# Mutating a helical minibinder against aberrant root formation protein 4

## The starting design

The starting design was an 86-residue minibinder, modelled with its second helix lying across a helical surface of the target, aberrant root formation protein 4 from Arachis (possibly a single domain of it).

Target sequence: MSSMSGGSETVSFQASETQNTIQRILQSCSKLVEAGDIHESDSTISELVKFLDSLSDAALSDPNNEPAQNDAFDALNEIHQYICSPSLAQEAVDALSFELPKAVSKFAGISNRFLDKAISIIDQFLEKCGPRDMLSILCNTLGYSSNMTKAASYILPPLSGLSKVFTSIKRRHFEQVQVAVPIILNVLKAVALDSDDADDAELESVFHRAVGIANSIYEVCNKLVC

Starting binder sequence: MSKKKKKKKKIKKELKKAEKLLKKAEKLLKKIPNKKPKIKASIKLAPIFIAMAFILSKAIESKNFEKEFQEFLKELEKIIEELKKK

Structure prediction before any mutation:
């Protein structure tokens, strides 16, 4: 940690251009949310999503473009650090929680390290928002990601989050489960139909997470039957 | 025995049938020597696992359990027959 005292020989950390852009937009969003300016905060979140989409598109278009890969990963790192901050207001987390999972899930198609980072960001939203609020958000993310070509890679981050949400389900959550499960089923059917185009490791990951969700539901139901 | 306990016993009996079929499918998957056909067969089972769990959650509420469960068993048997042909 660098010192901020005047007159000392403290050297400031220099962030990349991408990290500075992300940090500026995120800080602007936090201010607008705290001020209650919903229209401008929505506009700022849309700007962030468009910037993230441009980064993921560039990295996806050329797997050998190291500058594009580094820019994309820097962006995810900055988002992850921002959401992890204990000083971040809950209102700002809530405002970002609907759109950021969609945007970061697009990065999962780049490589395994991007998949792992997207999952970590969603895990941080899950920690701060809780499984109840995140159930509907992740179902929406899952549906959105499934509309993309080669959906198997893009559904893995929200599906991973959903598997963790379902470890927390109880009998009182069954209304939400009954809404969520048809969405999950339709996505899994679509992936199964298009599986010839998907990577084997991605398909195994989809299968394991789906079985985990089913096991979690089954355990709650079995306790109630026994 | 109360109505609730009789219903729970019936649901438990039907669940054991489904569990046996799923375990049979898993055994057949282990016998497939080629990774690619095994993965494709596994991914076809993913929605069946979720459908079973969903039907269970509906069965607690007693709505449309019999029809939906029979449709689930029919789909599972189709997958098991496909696995046997490997």
């Amino acid at each position: 940690m660098s010192s901020m005292s005047g007159g000392s020989e403290t050297v400031s950390f220099q962030a990349s251009e991408t990290q500075n852009t992300i940090q500026r937009i995120l800080q602007s969003c936090s201010k607008l949310v705290e001020a209650g300016d919903i229209h401008e905060s929505d506009s700022t979140i849309s700007e962030l999503v468009k910037f993230l989409d441009s980064l993921s598109d560039a990295a996806l278009s050329d797997p050998n473009n190291e500058p594009a890969q580094n820019d994309a990963f820097d962006a995810l790192n900055e988002i992850h650090q921002y959401i992890c901050s204990p000083s971040l207001a809950q209102e700002a987390v809530d405002a970002l929680s609907f759109e950021l999972p969609k945007a970061v899930s697009k990065f999962a198609g780049i490589s395994n390290r991007f998949l792992d980072k997207a999952i970590s960001i969603i895990d941080q939203f899950l920690e701060k928002c809780g499984p109840r609020d995140m159930l509907s958000i992740l179902c929406n993310t899952l549906g959105y990601s499934s509309n993309m070509t080669k959906a198997a890679s893009y559904i893995l981050p929200p599906l991973s989050g959903l598997s963790k949400v379902f470890t927390s389900i109880k009998r009182r959550h069954f209304e939400q489960v009954q809404v969520a499960v048809p969405i999950i089923l339709n996505v899994l059917k679509a992936v199964a139909l298009d599986s010839d185009d998907a990577d084997d490791a991605e398909l195994e990951s989809v299968f394991h997470r789906a079985v985990g969700i089913a096991n979690s539901i089954y355990e709650v139901c079995n306790k109630l039957v026994c | 025995m109360s109505k609730k306990k009789k219903k729970k016993k019936k649901i438990k009996k039907e669940l054991k049938k489904a569990e046996k079929l799923l375990k049979k499918a898993e055994k057949l998957l282990k016998k497939i020597p080629n990774k690619k056909p095994k993965i494709k067969a596994s991914i076809k089972l993913a929605p069946i696992f979720i459908a079973m769990a969903f039907i269970l959650s509906k069965a607690i509420e007693s709505k449309n359990f019999e029809k939906e469960f029979q449709e689930f068993l029919k789909e599972l048997e189709k997958i098991i027959e496909e696995l046997k042909k490997k």

Binder residues I43, P47, F49, I50 and F54 covered a largely nonpolar patch that included the target's L185, L188, F207 and V211. At one end, binder K35 and K40 formed salt bridges with target E204 and D196. At the other, the binder's first helix reached target L224 to C226. Throughout, positions up to 86 belong to the binder, and higher numbers belong to the target.

Every structure and outcome here reflects a computer prediction, not a laboratory measurement. Each step changed the current lead, meaning the best design so far, and was compared with it.

## Step 1: L56D and E61L

L56 lay against target Y218 and C221, and E61 hydrogen-bonded to Q178. The prediction for L56D with E61L was severely impaired binding, so the starting design remained the lead. No reliable pose emerged. Placing a charge against nonpolar surface could have been costly, as could losing the hydrogen bond.

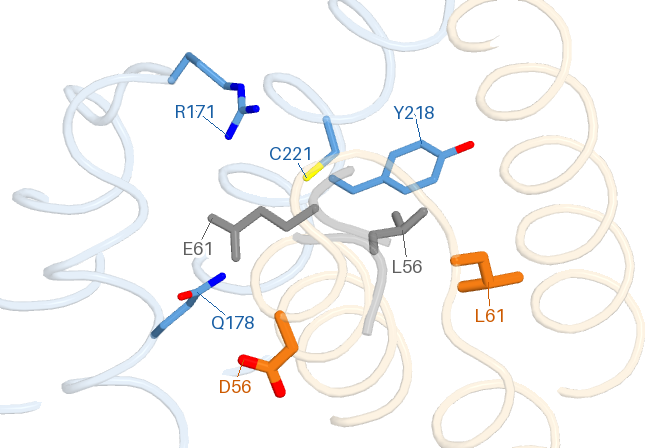
L56D and E61L, overlaid on the earlier pose near target Q178, Y218 and C221, with old side chains gray, new ones orange and target residues blue. Dashes in these pictures mark polar contacts in a single prediction; a bond that most other predictions lack is treated as absent in the text.

## Step 2: K8D and K58M

K8 touched target V225 and hydrogen-bonded to the L224 backbone, while K58 only grazed Q178. K8D with K58M appeared highly unfavorable to predicted binding and was dropped. The variant could not be placed with confidence. Aspartate lacks lysine's reach and hydrogen-bond donor, which may have mattered here.

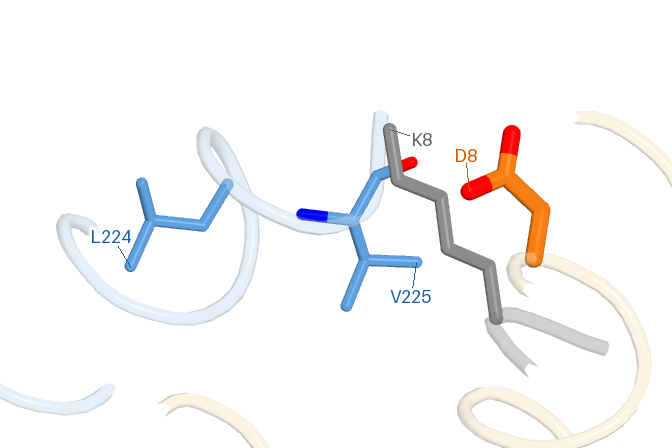
K8D beside target L224 and V225.

## Step 3: F49K and F54D

F49 rested on target F207 and V211, and F54 on Q178, V181 and P182. The F49K and F54D variant was expected to bind more tightly, and it became the current lead.

The binder shifted. K49 hydrogen-bonded to N215 and lay along Y218, while D54 kept contact with V181. K36 gained a salt bridge to D200, although K35 lost its bridge to E204. Lysine plausibly suited position 49 because its hydrocarbon stem can cover a ring while its tip reaches a polar partner. The two mutations' contributions could not be separated.

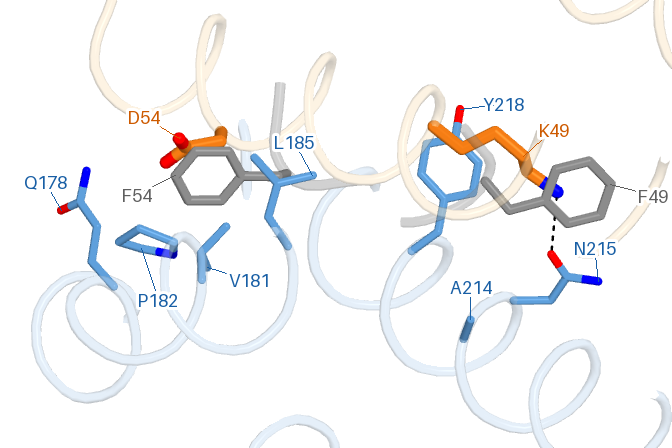
F49K and F54D with target V181, P182, N215 and Y218.

## Step 4: K36M and K40Q

K36 paired with target D200, K40 hydrogen-bonded to the D196 backbone, and both touched L203. Under K36M and K40Q, the modelled interface became much weaker, and the lead was kept. The position of the binder was uncertain. Removing two positive charges beside an acidic stretch was a possible cause.

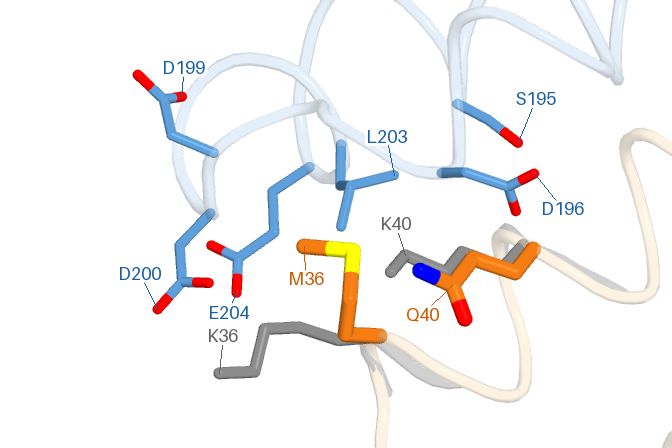
K36M and K40Q, overlaid on the earlier pose near target D196, D200 and L203.

## Step 5: K35H and D54I

K35 leaned on target E204, and D54 on V181. The K35H and D54I variant seemed, by prediction, to bind far less strongly and was set aside. It gave no dependable pose. Isoleucine might look a natural partner for valine, but any such benefit did not show alongside the shorter, mostly uncharged histidine.

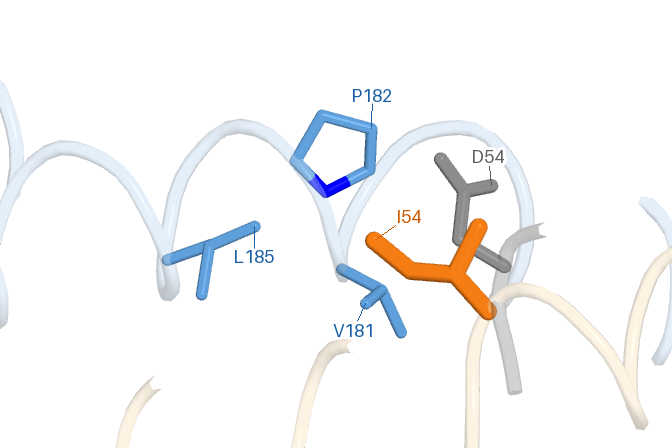
D54I near target V181, P182 and L185.

## Step 6: K44M and P47F

K44 formed a salt bridge with target D196, and P47 sat against L188 and K189. The prediction for K44M with P47F was greatly impaired binding, so neither was retained.

M44 touched A192 with no salt bridge, and F47 met L185 and K189. The first helix gained contacts around Y218 and V225, but I39 lost F207 and H208. The bulky ring may have disturbed the seating of the second helix, and the lost charge pair may have added to the cost.

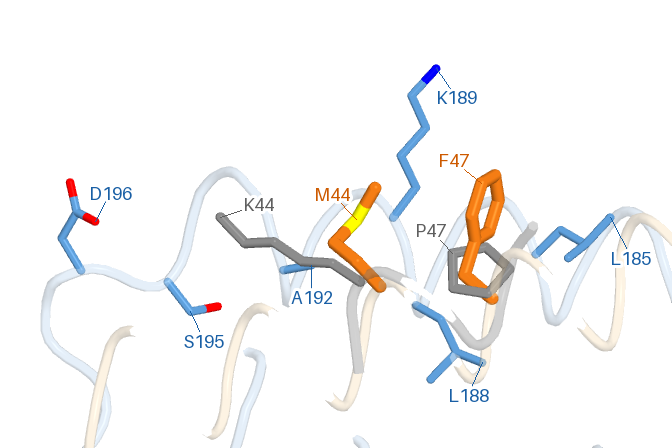
K44M and P47F with target L185, K189, A192 and D196.

## Step 7: K40R and A53G

K40 touched target L203 and the D196 backbone, while A53 met C221. K40R with A53G appeared strongly unfavorable to computed binding and was discarded. No trustworthy pose resulted. Arginine preserved the charge but changed its shape, and glycine removed a contacting methyl group and may have loosened the helix.

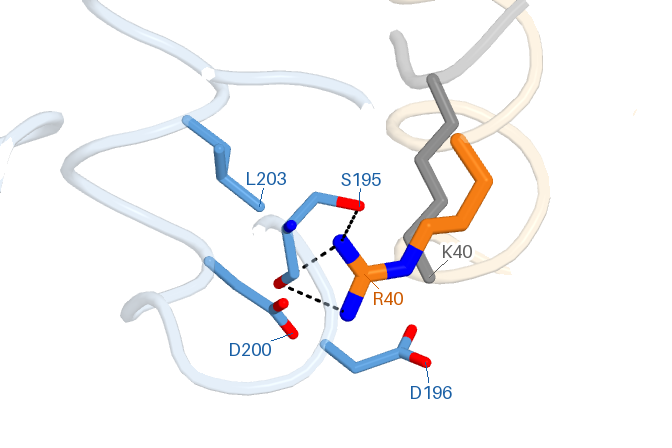
K40R near target D196, D200 and L203.

## Step 8: L22F and I50N

L22 brushed target Y218, whereas I50 nestled among L185, A214, I217 and Y218. The L22F and I50N variant was expected to bind much less tightly, leaving the lead unchanged. Its placement was unresolved. Asparagine was the likelier culprit, since an amide would find few hydrogen-bond partners in this greasy site.

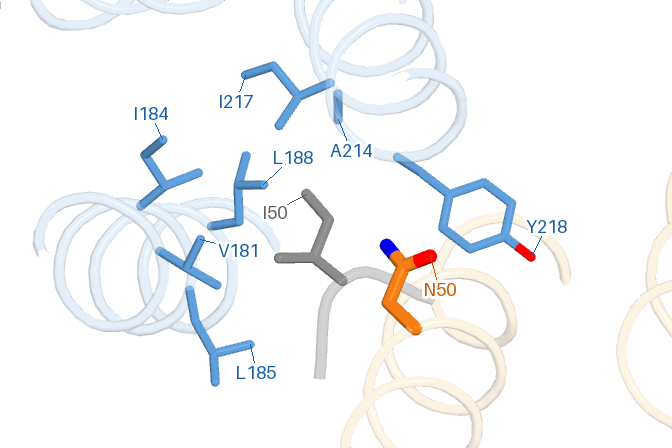
I50N, overlaid on the earlier pose among target L185, A214, I217 and Y218.

## Step 9: K8R and I39V

K8 no longer had a steady partner, but I39 contacted target L203, E204, F207 and H208. Under K8R and I39V, the predicted interface became far weaker, and both were dropped. There was no reliable pose to inspect. Valine is one carbon smaller than isoleucine and may have underfilled the site.

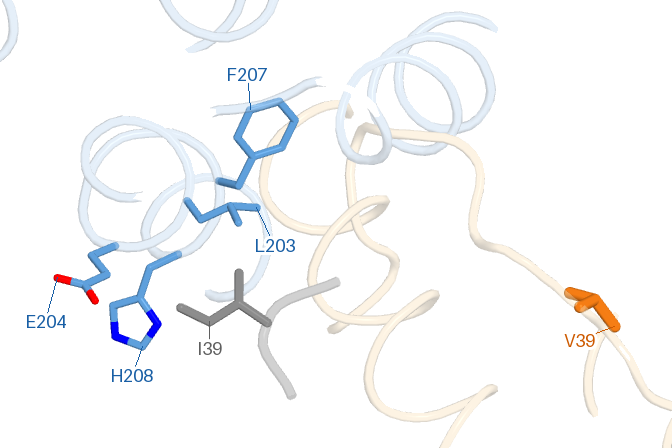
I39V, overlaid on the earlier pose beside target L203, E204, F207 and H208.

## Step 10: L22I and I39F

L22 lay at the edge of target Y218, and I39 occupied the site between L203 and H208. The L22I and I39F variant seemed to bind far less strongly in the prediction and was rejected. It could not be docked confidently. With step 9, this suggested that position 39 needed a particular size and shape, although neither step changed it alone.

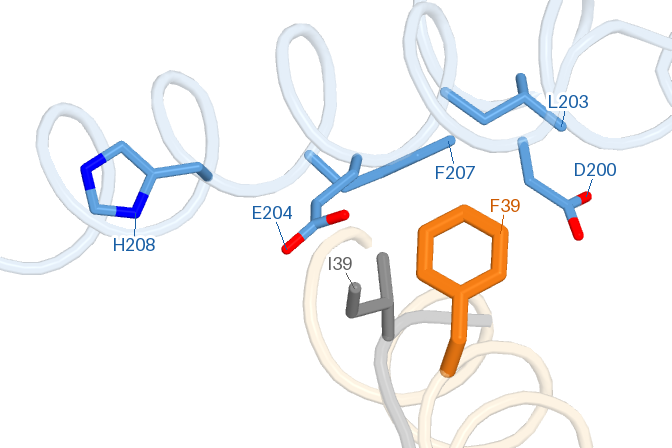
I39F near target L203, E204, F207 and H208.

## Step 11: E19D and K36R

E19 skimmed target N222, while K36 paired with D200 and touched L203. The prediction for E19D with K36R was sharply impaired binding, so the lead stood.

R36 kept both contacts and added a hydrogen bond to the A198 backbone. D19 grazed Y218, and binder S57 lost its hydrogen bond to Q178. These modest changes did not explain so large a drop.

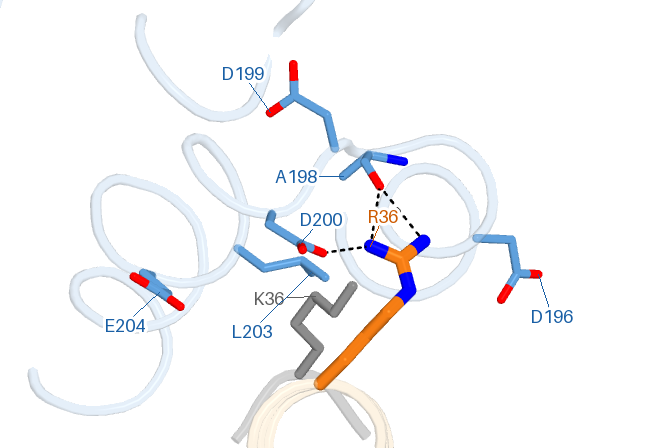
K36R with target A198, D200 and L203.

## Step 12: K36R and K44Q

K36 and K44 formed salt bridges with target D200 and D196, respectively. K36R with K44Q appeared very unfavorable to modelled binding and was not carried forward.

R36 held D200 and hydrogen-bonded to the S195 backbone, but Q44 found no lasting partner. The binder shifted, gaining contacts at V225 while I39 lost F207 and H208. As in step 6, neutralizing position 44 coincided with I39 slipping, hinting that the D196 bridge helped seat the helix.

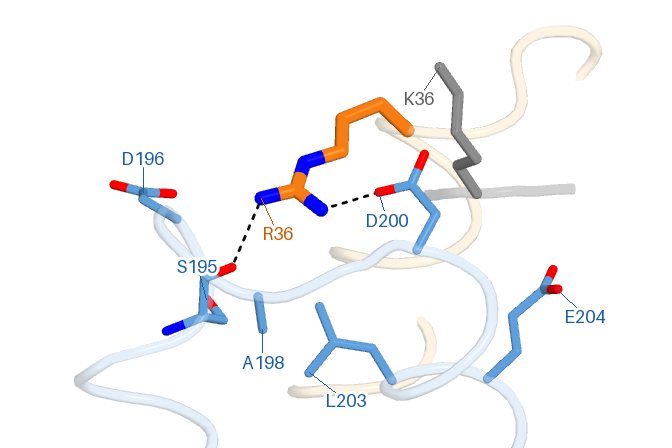
K36R with target S195, D196 and D200.

## Step 13: K49R and D54E

K49 engaged target N215 and Y218, and D54 touched V181. The K49R and D54E variant was expected to bind far less tightly and was abandoned. Its pose was uncertain. Both charges were conserved, so the larger side chains may have fitted poorly.

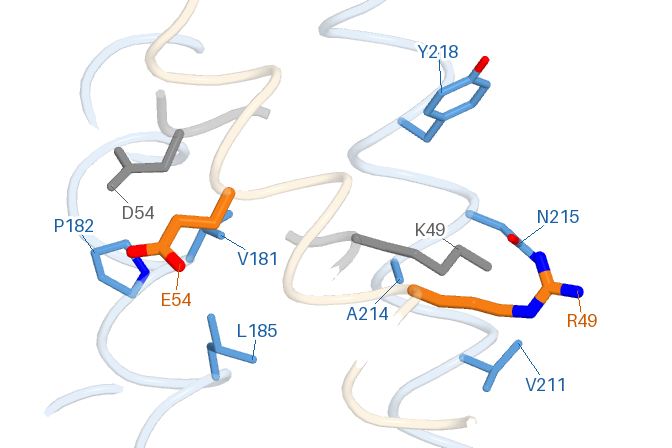
K49R and D54E near target V181, N215 and Y218.

## Step 14: A46S and D54Q

A46 made glancing contact with target A214, and D54 rested on V181. Under A46S and D54Q, the computed interface became much weaker, so the lead was retained. No convincing pose was found. Serine may have brought an unpaired hydroxyl near nonpolar surface, while glutamine changed both length and charge at position 54.

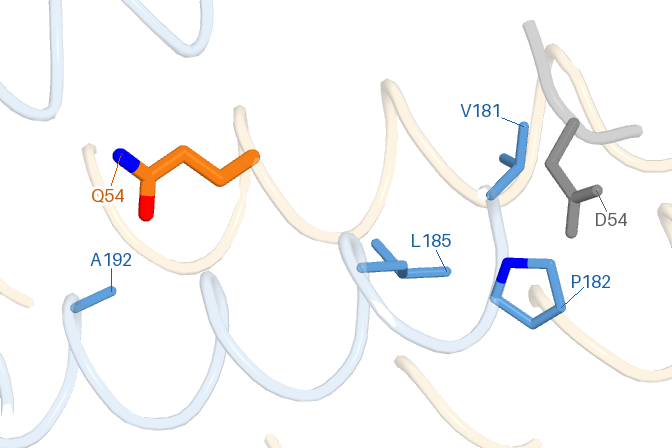
D54Q, overlaid on the earlier pose near target V181, P182 and L185.

## Step 15: K35R and I50F

K35 touched target E204, and I50 filled the site bounded by L185, A214, I217 and Y218. The K35R and I50F variant seemed, by prediction, to bind much less strongly and was discarded. It lacked a dependable pose. With step 8, this suggested that position 50 needed the right shape as well as nonpolar character.

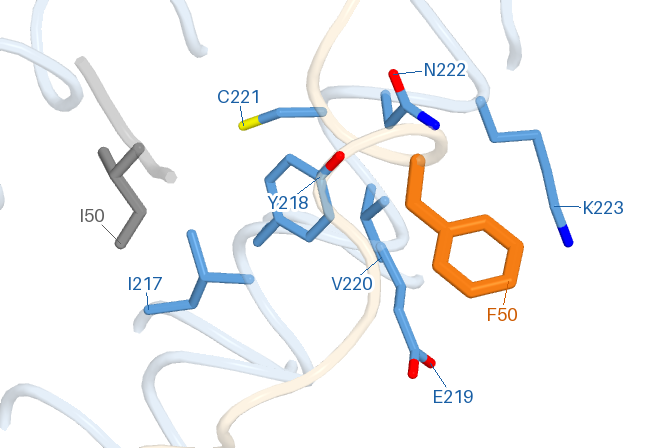
I50F, overlaid on the earlier pose near target I217, Y218 and C221.

## Step 16: P47V and S57G

P47 met target L188 and K189, while S57 touched F174 and hydrogen-bonded to Q178. The prediction for P47V with S57G was heavily impaired binding, and the lead stayed. The variant could not be positioned reliably. Replacing proline may have altered the local shape of the helix, and glycine removed serine's hydroxyl.

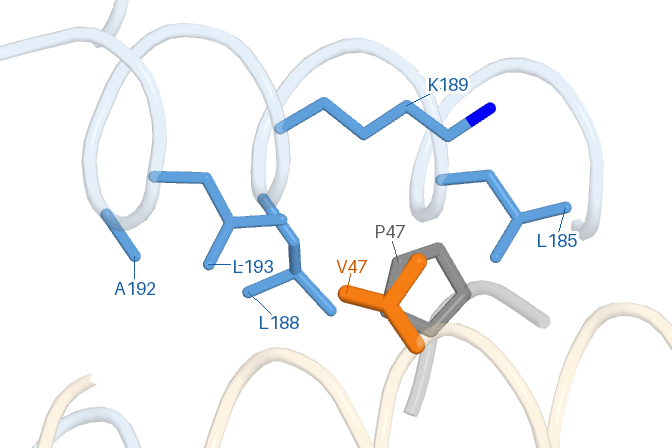
P47V near target L188, K189 and A192.

## Step 17: M52L and L56A

M52 lay on target Y218, and L56 made only slight contact with V225. M52L with L56A appeared favorable to predicted binding, and this variant became the current lead.

L52 merely brushed Y218, while A56 settled against V225. K44 gained a hydrogen bond to the A192 backbone, and the S57 backbone gained one to Q178. Trimming these side chains may have let the helix sit closer. Alanine also reduced the bulk at position 56 without the charge that aspartate introduced in step 1.

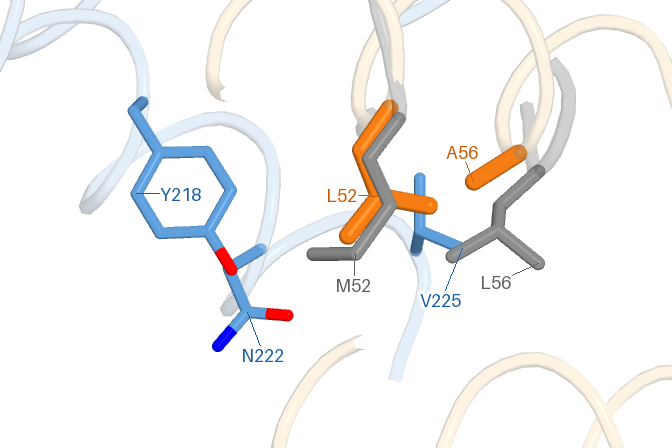
M52L and L56A with target Y218, N222 and V225.

## Step 18: K36V and S57G

K36 paired with target D200 and touched L203, while S57 contacted F174 and Q178. The K36V and S57G variant was expected to bind more tightly, and it took over as the lead.

V36 rested against D200 and E204, G57 grazed Q178 and V225, and D54 gained contact with P182. K40 lost its contact with L203. The D200 salt bridge was therefore dispensable here, and smaller side chains may have eased the fit. S57G had also appeared in step 16, so that drop probably reflected P47V or the different background.

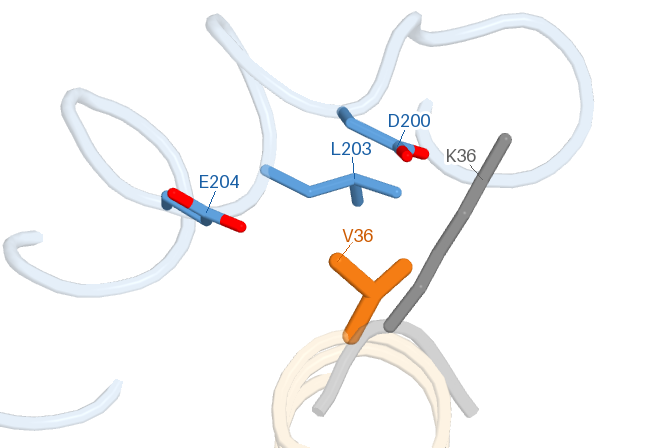
K36V with target D200, L203 and E204.

## The final design

The best design was the step 18 variant, carrying K36V, F49K, M52L, F54D, L56A and S57G. It was predicted to bind far better than the starting design, with a confidently modelled interface.

Final binder sequence: MSKKKKKKKKIKKELKKAEKLLKKAEKLLKKIPNKVPKIKASIKLAPIKIALADIAGKAIESKNFEKEFQEFLKELEKIIEELKKK

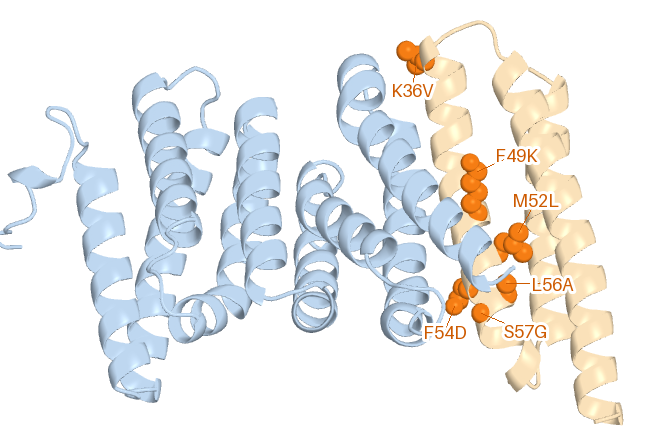
The final complex, with the target pale blue, the binder pale orange and side chains that differ from the start as orange spheres.

## What the predictions favored

Because mutations came in pairs, the preference at any single position remained an inference. The predictions favored a snug nonpolar core on the binder's second helix: I39 against target L203, E204 and H208, I43 against F207 and V211, P47 against L188 and K189, and I50 among L185, L188, I217 and Y218. Small A51 and A53 met L185 and C221.

Around that core, they favored a lysine at 44 to pair with target D196 and a lysine at 49 to reach N215 across Y218. Short D54 sat beside V181 and P182, and compact residues suited positions 36, 56 and 57. On the first helix, E19 hydrogen-bonded to target N222 and L22 touched Y218.

The changes to avoid were resizing I39, replacing P47, making position 50 polar or aromatic, and neutralizing K44. Every variant that introduced arginine or replaced D54 was also predicted to bind much worse. Overall, this target appeared to reward close fit more than added bulk.